Side-chain swaps in a minibinder against a DUF6968 domain-containing protein

The target is a DUF6968 domain-containing protein, or possibly one domain of it, from unclassified Hyphomicrobiales. The binder is a helical miniprotein of 81 residues.

Target sequence: MTQDTFDAICEWEFIERSGKTVTVRMGRPIFDPKTEGWGCESEIVGLAQGTKYRARGTDPFQAVIMAMERFRVIFEQEEGSYTSPPGGSSPYFVFPRYIPTVYGTDVHERITKLVEREIQKVEDEWTRRWEESQRKRNK

Starting binder sequence: MKKEKLLKRVERQLKKLLKYIEDLISIRSSKRIKRIYRKYRRAKAYFEEGKNGKMSYYDAKVVLDDIFYFWNQLDEIVQND

Computed backbone of the complex, before any changes:
């Protein structure tokens, strides 16, 4: 009989080039009266010691975001060649980076706008290349 | 949740986080823990300055988000050694 320490709401498998598999599991956020915060239990099966984690948040959504941030950091530290079938995406790209507010919301907004501007630059370059490709075809 | 309840929640969480930081510093003195402690003091000073009337609900929520963010970072340090 399989015993689960929490009910996972999300589960996904990542595969290293060697064939080693690592499974990420994330539980439903639960309010903890002791900490007066939301706890999101999570587990990474297939890694060494310390495979269970808990992320804390002001609200259940923040707890989920913090859990994903923890996953991102862990996989970044692993430096292994893990991919997420079927897309082949690195776990690093699956779990987004949290932009902290600790320096104030004005700094957070500035950083967010920098990201938006960089994305726009990439989109503009793709459009330019596509337009060049179409002109060559219509020669 | 009403702003008054949130402000009291922030106060309690600041006390709990301070104890956690102080316990960790007494056992290990690392640059990462000390950096978090400086951010904590800044967040606490911001909260104390504003709690008596000028701080909006959302400002208080941001402080509480930051408190749990610090807690998560400390847990990460403890887990990774």
């Amino acid at each position: 009989m399989t015993q689960d320490t929490f009910d996972a709401i999300c589960e996904w498998e990542f595969i290293e080039r060697s064939g080693k598999t690592v499974t990420v599991r994330m539980g439903r956020p639960i309010f903890d009266p002791k900490t007066e915060g939301w706890g999101c239990e999570s587990e990474i099966v297939g890694l060494a010691q310390g495979t269970k984690y808990r992320a804390r948040g002001t609200d259940p959504f923040q707890a989920v975001i913090m859990a994903m941030e923890r996953f991102r950091v862990i996989f970044e530290q692993e430096e292994g060649s893990y991919t997420s079938p079927p897309g082949g995406s690195s776990p690093y790209f699956v779990f987004p980076r949290y932009i902290p507010t600790v320096y104030g919301t004005d700094v957070h907004e500035r950083i967010t706008k920098l990201v938006e501007r960089e994305i726009q630059k990439v989109e503009d370059e793709w459009t330019r290349r596509w337009e060049e490709s179409q002109r060559k075809r219509n020669k | 949740m009403k702003k008054e309840k949130l402000l009291k929640r922030v106060e309690r969480q600041l006390k709990k986080l301070l104890k956690y930081i102080e316990d960790l510093i007494s056992i290990r003195s690392s640059k990462r823990i000390k950096r978090i402690y400086r951010k904590y003091r800044r967040a606490k000073a911001y909260f104390e300055e504003g709690k008596n009337g000028k701080m909006s609900y959302y400002d208080a929520k941001v402080v509480l988000d930051d408190i749990f963010y610090f807690w998560n970072q400390l847990d990460e340090i403890v887990q990774n050694d």

The site takes in the target's K34 to G37, a strand from K52 to G57, the loop residues T58 and D59, helical Q62, M66 and R70, and a stretch from Y98 to T105. All structures and binding effects here are computed rather than measured. Each step modifies the parent sequence, meaning the best design so far, and is compared with it.

Step 1. M55I changes a binder loop residue that has no lasting contact with the target. Our model estimates that the swap diminishes binding, so it is dropped. I55 is also out of contact, while binder Y69 loses its packing on target V102 and new contacts appear elsewhere. These shifts offer no clear explanation, though a β-branched side chain may suit the loop less well.

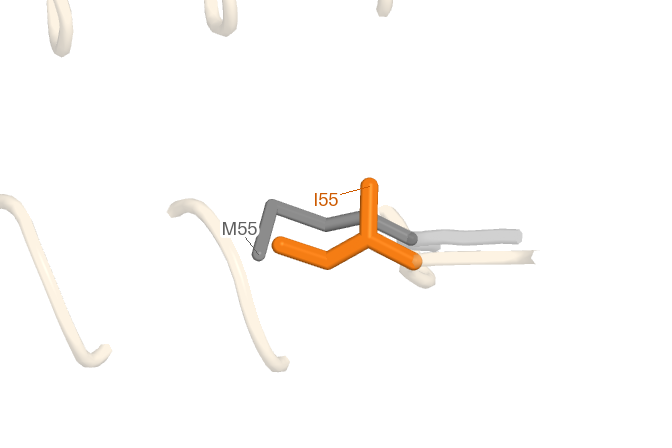
M55I, with no target residue near enough to draw; close-ups show the old side chain in gray, the new one in orange and target residues in blue. Only one of the repeated predictions is pictured each time, with dashes for its possible hydrogen bonds; a bond that most other predictions lack is treated as absent in the text.

Step 2. R12K and D66W are made together. In binder helix 1, R12 packs and forms a salt bridge with target E36; in helix 3, D66 hydrogen-bonds to target T101 and packs on T101 and V102. One would expect this variant to bind far more weakly, and the parent sequence stays. No reliable pose emerges. Lysine keeps the charge, so crowding by tryptophan is the likelier cause, but the swaps are not separated.

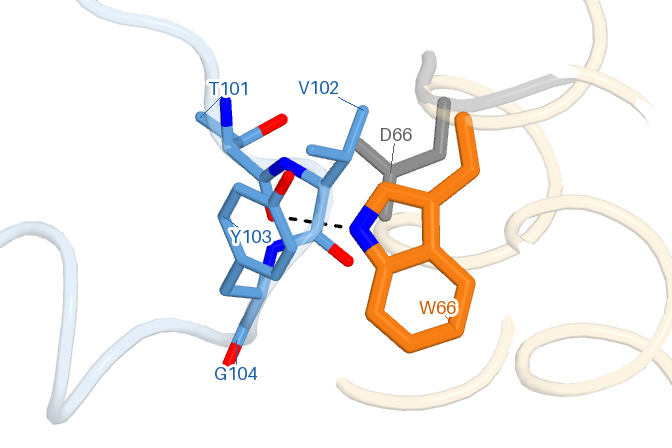
D66W with target T101, V102, Y103 and G104.

Step 3. Q13N shortens a helix 1 residue that hydrogen-bonds to the backbone of target T35, and Y69F removes the hydroxyl from a helix 3 ring lying on target Y98, P100 and V102. The pair is predicted to leave a weaker binder and is not kept. N13 retains the hydrogen bond, but F69 sits on target M66 and Y98, and binder F70 also leaves V102. Poorer coverage of this nonpolar loop may be the cost, although Q13N could contribute.

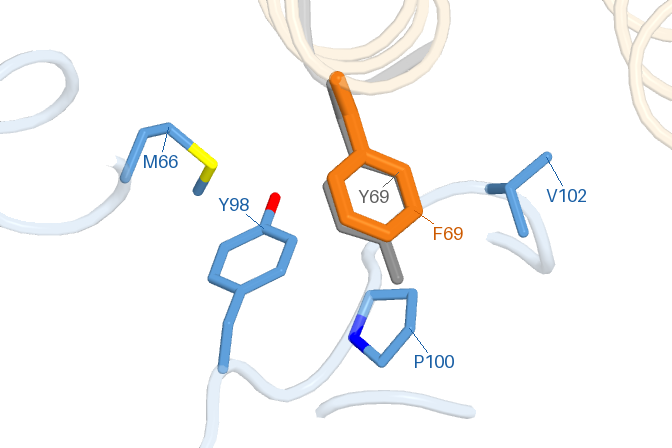
Y69F with target M66, Y98, P100 and V102.

Step 4. D65Q neutralizes a helix 3 residue that hydrogen-bonds to target T58, packs on Q62 and lies near the like-charged D59. Our model estimates essentially no change in binding, and the parent sequence stands. Q65 packs on target Q62 and hydrogen-bonds with Q62 and Y98. Relief of the repulsion may be offset by losing the bonds to T58 and the salt bridge from binder K61 to target D59.

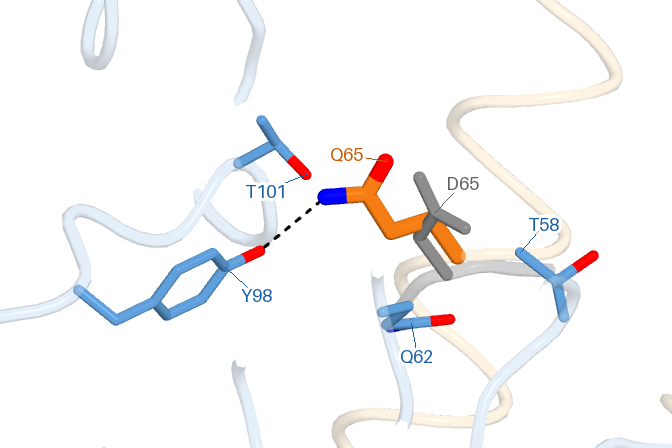
D65Q with target T58, Q62, Y98 and T101.

Step 5. R12N removes the binder's salt-bridging arginine beside target E36, and E76L replaces a helix 3 glutamate that packs on target R70. One would expect weaker binding than with the parent sequence, which is retained. The variant cannot be placed on the target with confidence. Each swap removes a charge complementary to its target neighbor, and either could be responsible.

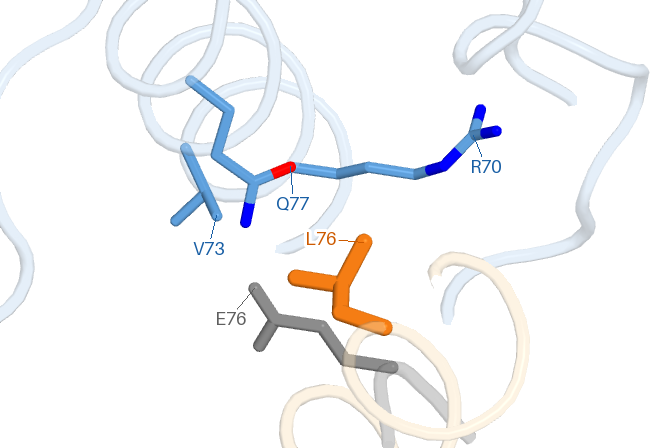
E76L with target R70, V73 and Q77.

Step 6. R9G removes a helix 1 side chain that hydrogen-bonds to the backbone of target E36 and T58, while Y69R replaces the ring on target Y98, P100 and V102. Swapping in both is predicted to leave a much weaker binder, so neither is kept. There is no dependable pose to inspect. Glycine cannot reach the target and tends to loosen helices, and arginine brings charge to a largely nonpolar patch, so both are plausible causes.

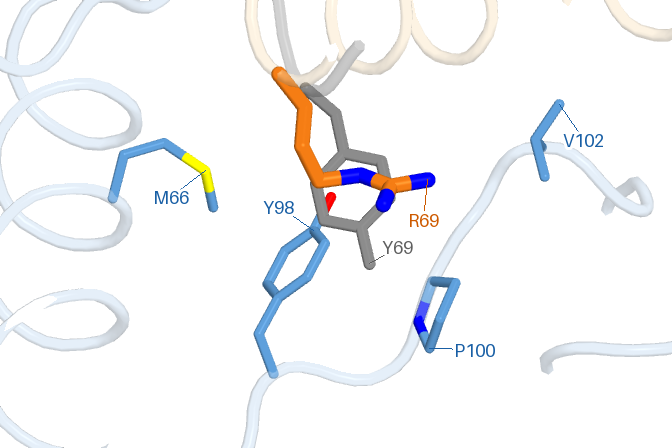
Y69R with target M66, Y98, P100 and V102.

Step 7. E76T acts alone on the binder glutamate that rests against target R70. Our model estimates diminished binding, and the swap is discarded. T76 forms a hydrogen bond to R70, while binder D66 stops packing on target T101. The new bond evidently does not compensate, perhaps because threonine is short, uncharged and poorly suited to a helix.

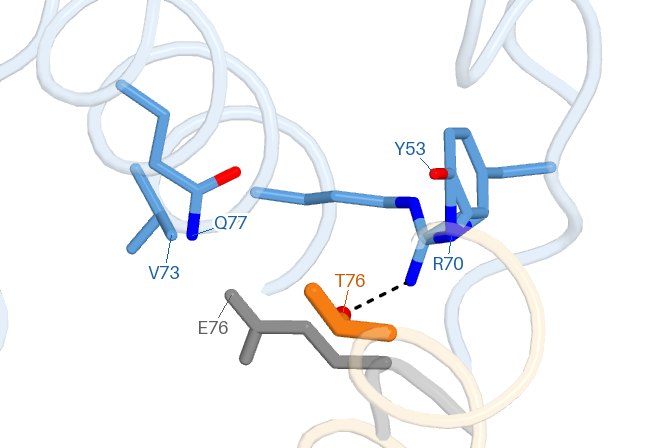
E76T with target Y53, R70, V73 and Q77.

Step 8. R9N shortens the binder residue that reaches the backbone of target E36 and T58, and E76R reverses the charge facing target R70. One would expect far weaker binding, so the parent sequence is unchanged. The modelled placement is unreliable. Asparagine probably lacks the reach of arginine, and R76 would confront another positive charge, but their shares are unknown.

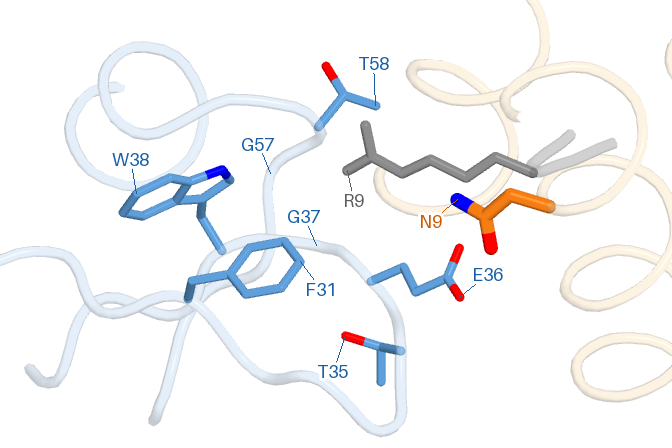
R9N with target F31, T35, E36, G37, W38, G57 and T58.

Step 9. K61Y replaces a helix 3 lysine that packs on target T58 and forms a salt bridge with D59. The swap is predicted to leave an equally good binder and is not carried forward. Y61 packs on both residues and hydrogen-bonds to D59. That seems a fair exchange for the ion pair, suggesting that positive charge is optional here.

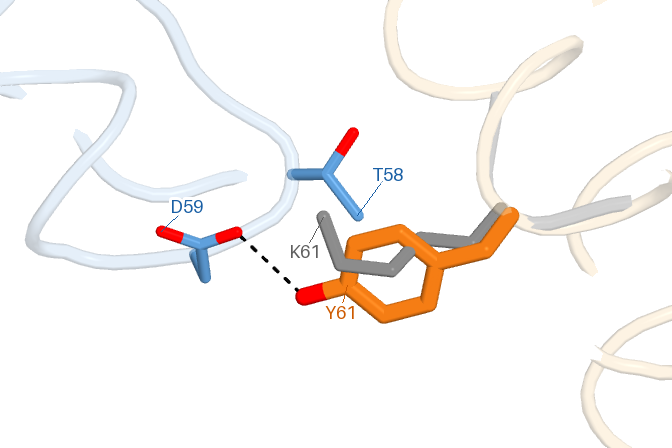
K61Y with target T58 and D59.

Step 10. K39L changes a helix 2 lysine that only grazes target V102 and Y103, and D65Q again replaces the aspartate near target T58, D59 and Q62. Our model estimates that the pair boosts binding, and it becomes the parent sequence. L39 packs on target Y103, while Q65 packs on Q62 and keeps a backbone hydrogen bond with it. Since D65Q alone makes no predicted difference in step 4, the gain probably comes from leucine meeting the aromatic ring, though it may depend on having both swaps.

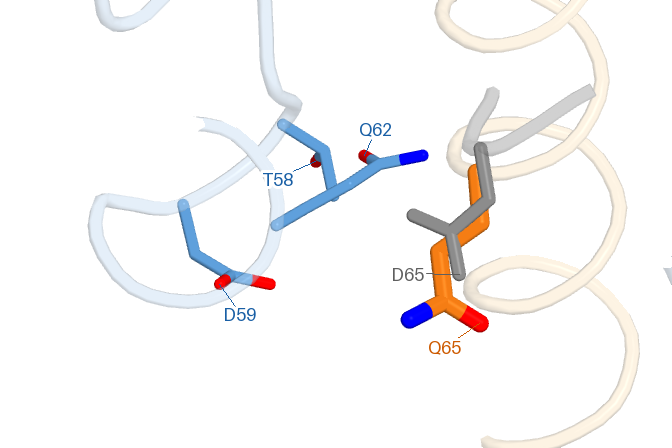
D65Q with target T58, D59 and Q62.

Step 11. E76Y enlarges a binder residue that, in the new parent sequence, just brushes target R70 and V73. One would expect the variant to bind about as tightly, and E76 stays. Y76 packs on both and hydrogen-bonds to target Q77, while binder R9 loses a hydrogen bond to target T58. Negative charge thus appears dispensable at position 76 when a large side chain supplies other contacts.

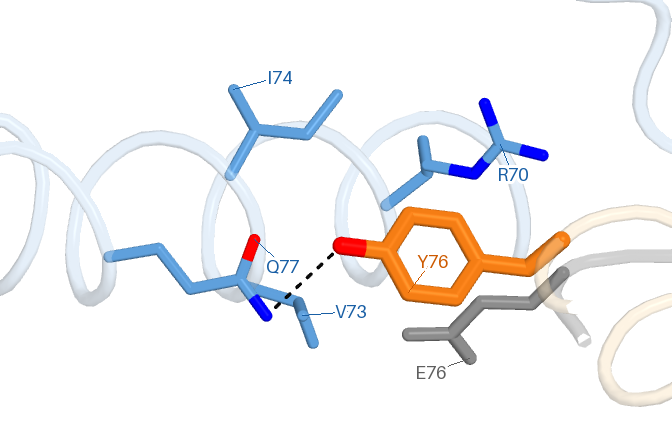
E76Y with target R70, V73, I74 and Q77.

Step 12. Q13L replaces the binder amide bonded to the backbone of target T35, and Q65K puts a charge on the residue lying against target Q62. Swapping in both is predicted to leave a weaker binder, and they are set aside. K65 preserves the Q62 contacts, but L13 hardly reaches T35, and binder R9 loses its hydrogen bonds to target T58. Leucine's inability to donate a side-chain hydrogen bond is a likely factor, though it is not tested alone.

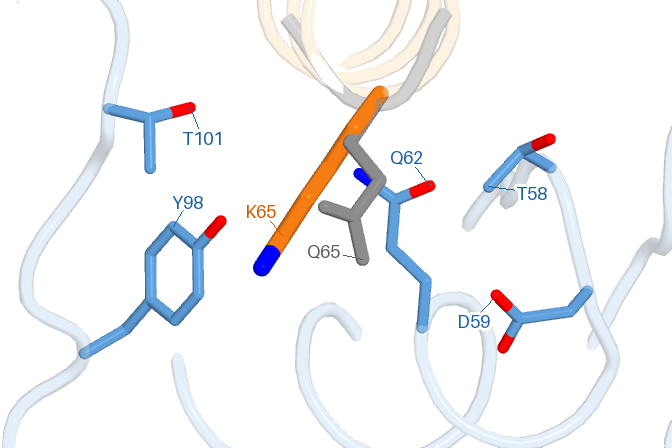
Q65K with target T58, D59, Q62, Y98 and T101.

Step 13. Q13Y puts a ring at the binder position bonded to target T35, and L64T changes a helix 3 leucine that packs on target T58. Our model estimates sharply diminished binding, so the parent sequence remains. No trustworthy pose is found. Tyrosine may be too bulky against the target backbone, or β-branched threonine may disturb the helix.

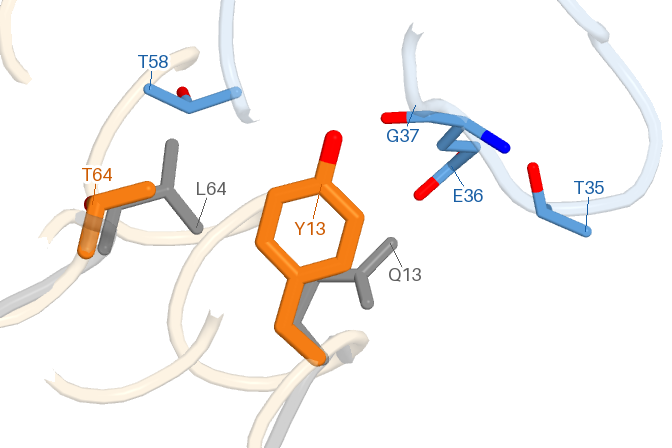
Q13Y and L64T laid onto the earlier design's pose, with target T35, E36, G37 and T58.

Step 14. Q13R lengthens the binder's hydrogen-bond donor to target T35, and Y69W enlarges the ring now covering target M66, Y98, P100 and V102. One would expect binding about as tight as before, and neither swap is adopted. W69 covers the same patch. R13 keeps the T35 bond and adds a salt bridge to target E36, but binder R9 and K16 lose hydrogen bonds to target T58 and K34. Helix 1 appears to trade contacts without a net gain.

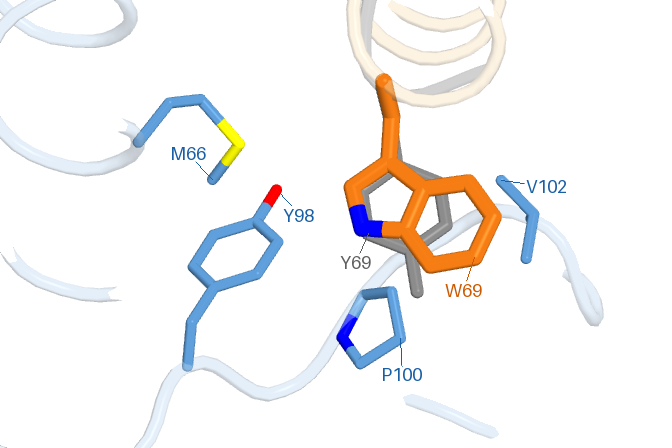
Y69W with target M66, Y98, P100 and V102.

Step 15. F70L and W71M replace neighboring helix 3 aromatics, which pack on target V102 and R56 respectively. The pair is predicted to leave a stronger binder and becomes the parent sequence. L70 and M71 keep the same partners, and binder L39 now reaches target V102, although binder V62 leaves target T105. Smaller, more adaptable side chains may let the helices settle more closely, but neither swap can be credited individually.

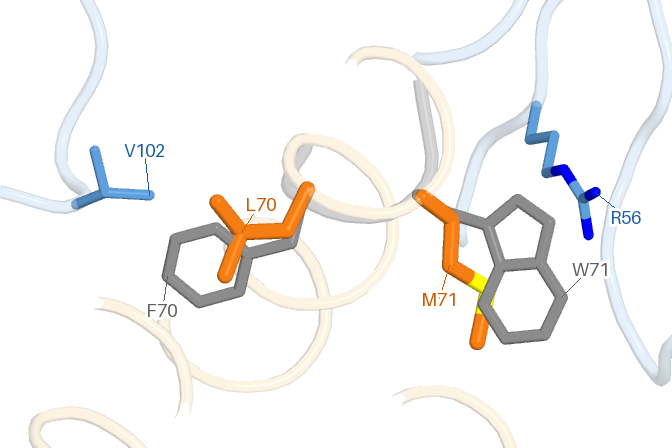
F70L and W71M with target R56 and V102.

Step 16. K16I replaces a helix 1 lysine that hydrogen-bonds to the backbone of target K34, and Y69R again replaces the ring on target M66, Y98, P100 and V102. Our model estimates a large loss of binding, and both are dropped. I16 makes no lasting contact. R69 retains M66 and Y98 and forms a salt bridge with target E69, but gives up P100 and V102, and binder L70 also leaves V102. Together with steps 3 and 6, this suggests that covering the loop matters, although position 69 never changes alone.

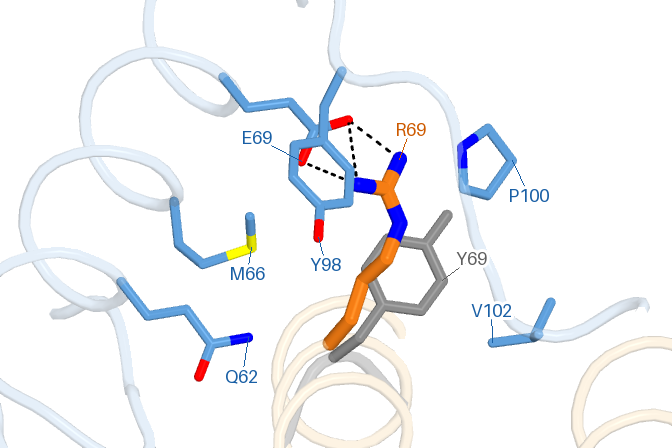
Y69R with target Q62, M66, E69, Y98, P100 and V102.

Step 17. D75E lengthens the helix 3 acid paired with target R56, and E76V replaces its neighbor on target R70. One would expect this variant to bind more weakly, and the parent sequence is kept. The salt bridge and the R70 packing both survive, but binder M71 comes off R56. The longer acid may reposition that arginine, or valine may share threonine's apparent drawback in step 7 as a short, β-branched residue.

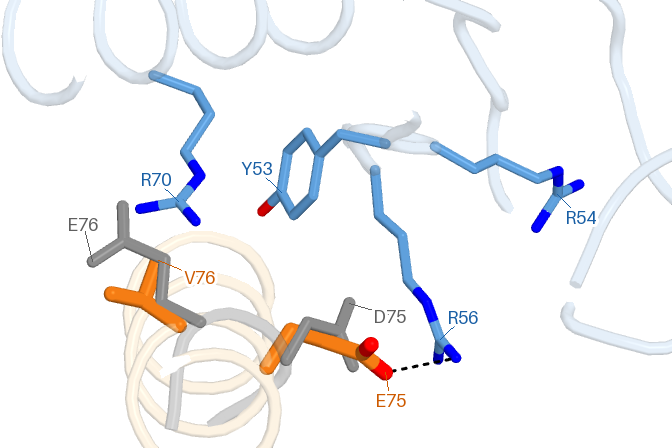
D75E and E76V with target Y53, R54, R56 and R70.

Step 18. L64S makes the binder residue packed on target T58 small and polar. The swap is predicted to leave a stronger binder and is carried forward. S64 hydrogen-bonds to T58. Binder R9 exchanges its bonds to the target backbone for packing and a salt bridge with target E36, and binder K16 now packs on target K34. A compact hydroxyl probably suits T58 better than leucine does. Threonine has a hydroxyl too, so its branching or the accompanying Q13Y may account for step 13.

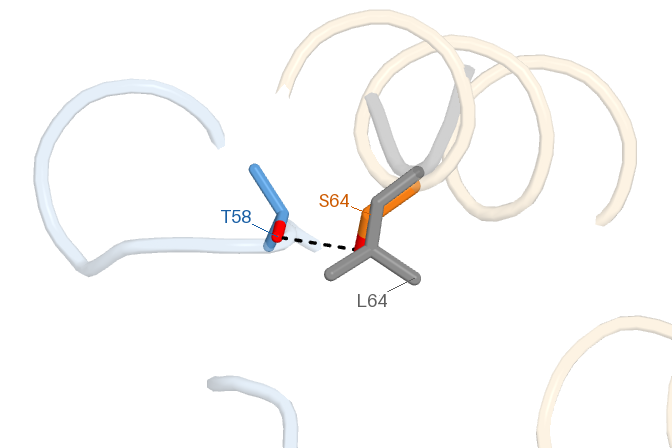
L64S with target T58.

Step 19. I33L changes a helix 2 residue with no lasting target contact, and D66N neutralizes the aspartate that hydrogen-bonds to target T101 and packs on T101 and V102. Our model estimates no real change in binding, so the parent sequence stands. L33 remains out of contact, and N66 keeps the aspartate's interactions and adds a bond to the T101 backbone. Size and hydrogen bonding seem to matter more here than charge.

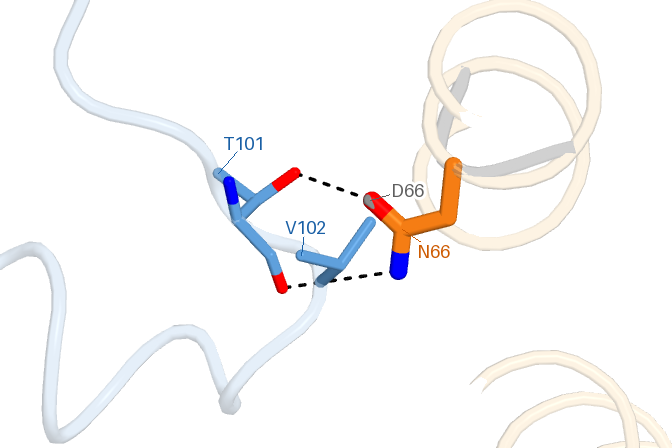
D66N with target T101 and V102.

The best design overall comes from step 18 and carries K39L, L64S, D65Q, F70L and W71M. It is predicted to bind far better than the starting design, with a confidently modelled interface.

Final binder sequence: MKKEKLLKRVERQLKKLLKYIEDLISIRSSKRIKRIYRLYRRAKAYFEEGKNGKMSYYDAKVVSQDIFYLMNQLDEIVQND

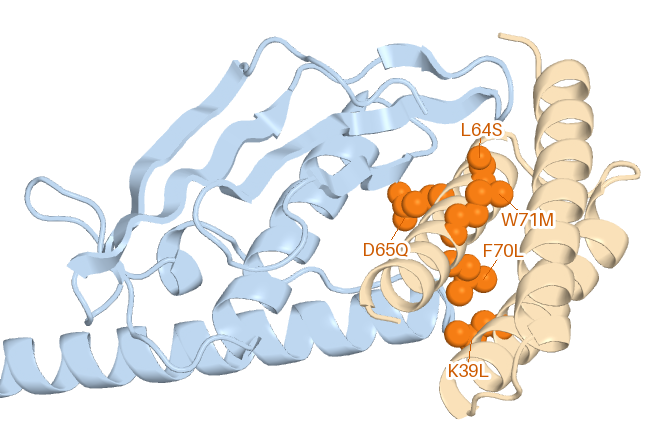
The final complex, with the target in pale blue, the binder in pale orange and the side chains that differ from the start as orange spheres.

The predictions favor a binder whose helix 3 carries most of the interface. Binder F68, never varied, lies across target T35, G37 and R56 to T58, and a large aromatic at binder position 69, tyrosine or tryptophan, covers target M66, Y98, P100 and V102. Around these, moderate nonpolar side chains are favored: binder L39 on target Y103, L70 on V102 and M71 on R56.

Polar parts of the site favor well-sized partners: binder S64 for target T58, Q65 for Q62, and aspartate or asparagine at 66 for T101. Binder N72 and D75 engage target R56, while E76 and Q79 meet R70, with tyrosine tolerated at 76. In helix 1, arginines at 9 and 12 pair with target E36, and hydrogen-bond donors at 13 and 16 reach the backbone of target K34 to E36.

The predictions argue against isoleucine at binder position 55 and threonine at 76. On the less certain evidence of paired swaps, they also disfavor shortening R9 or R12, leucine or tyrosine at 13, isoleucine at 16, tryptophan at 66, phenylalanine or arginine at 69, and leucine, valine or arginine at 76.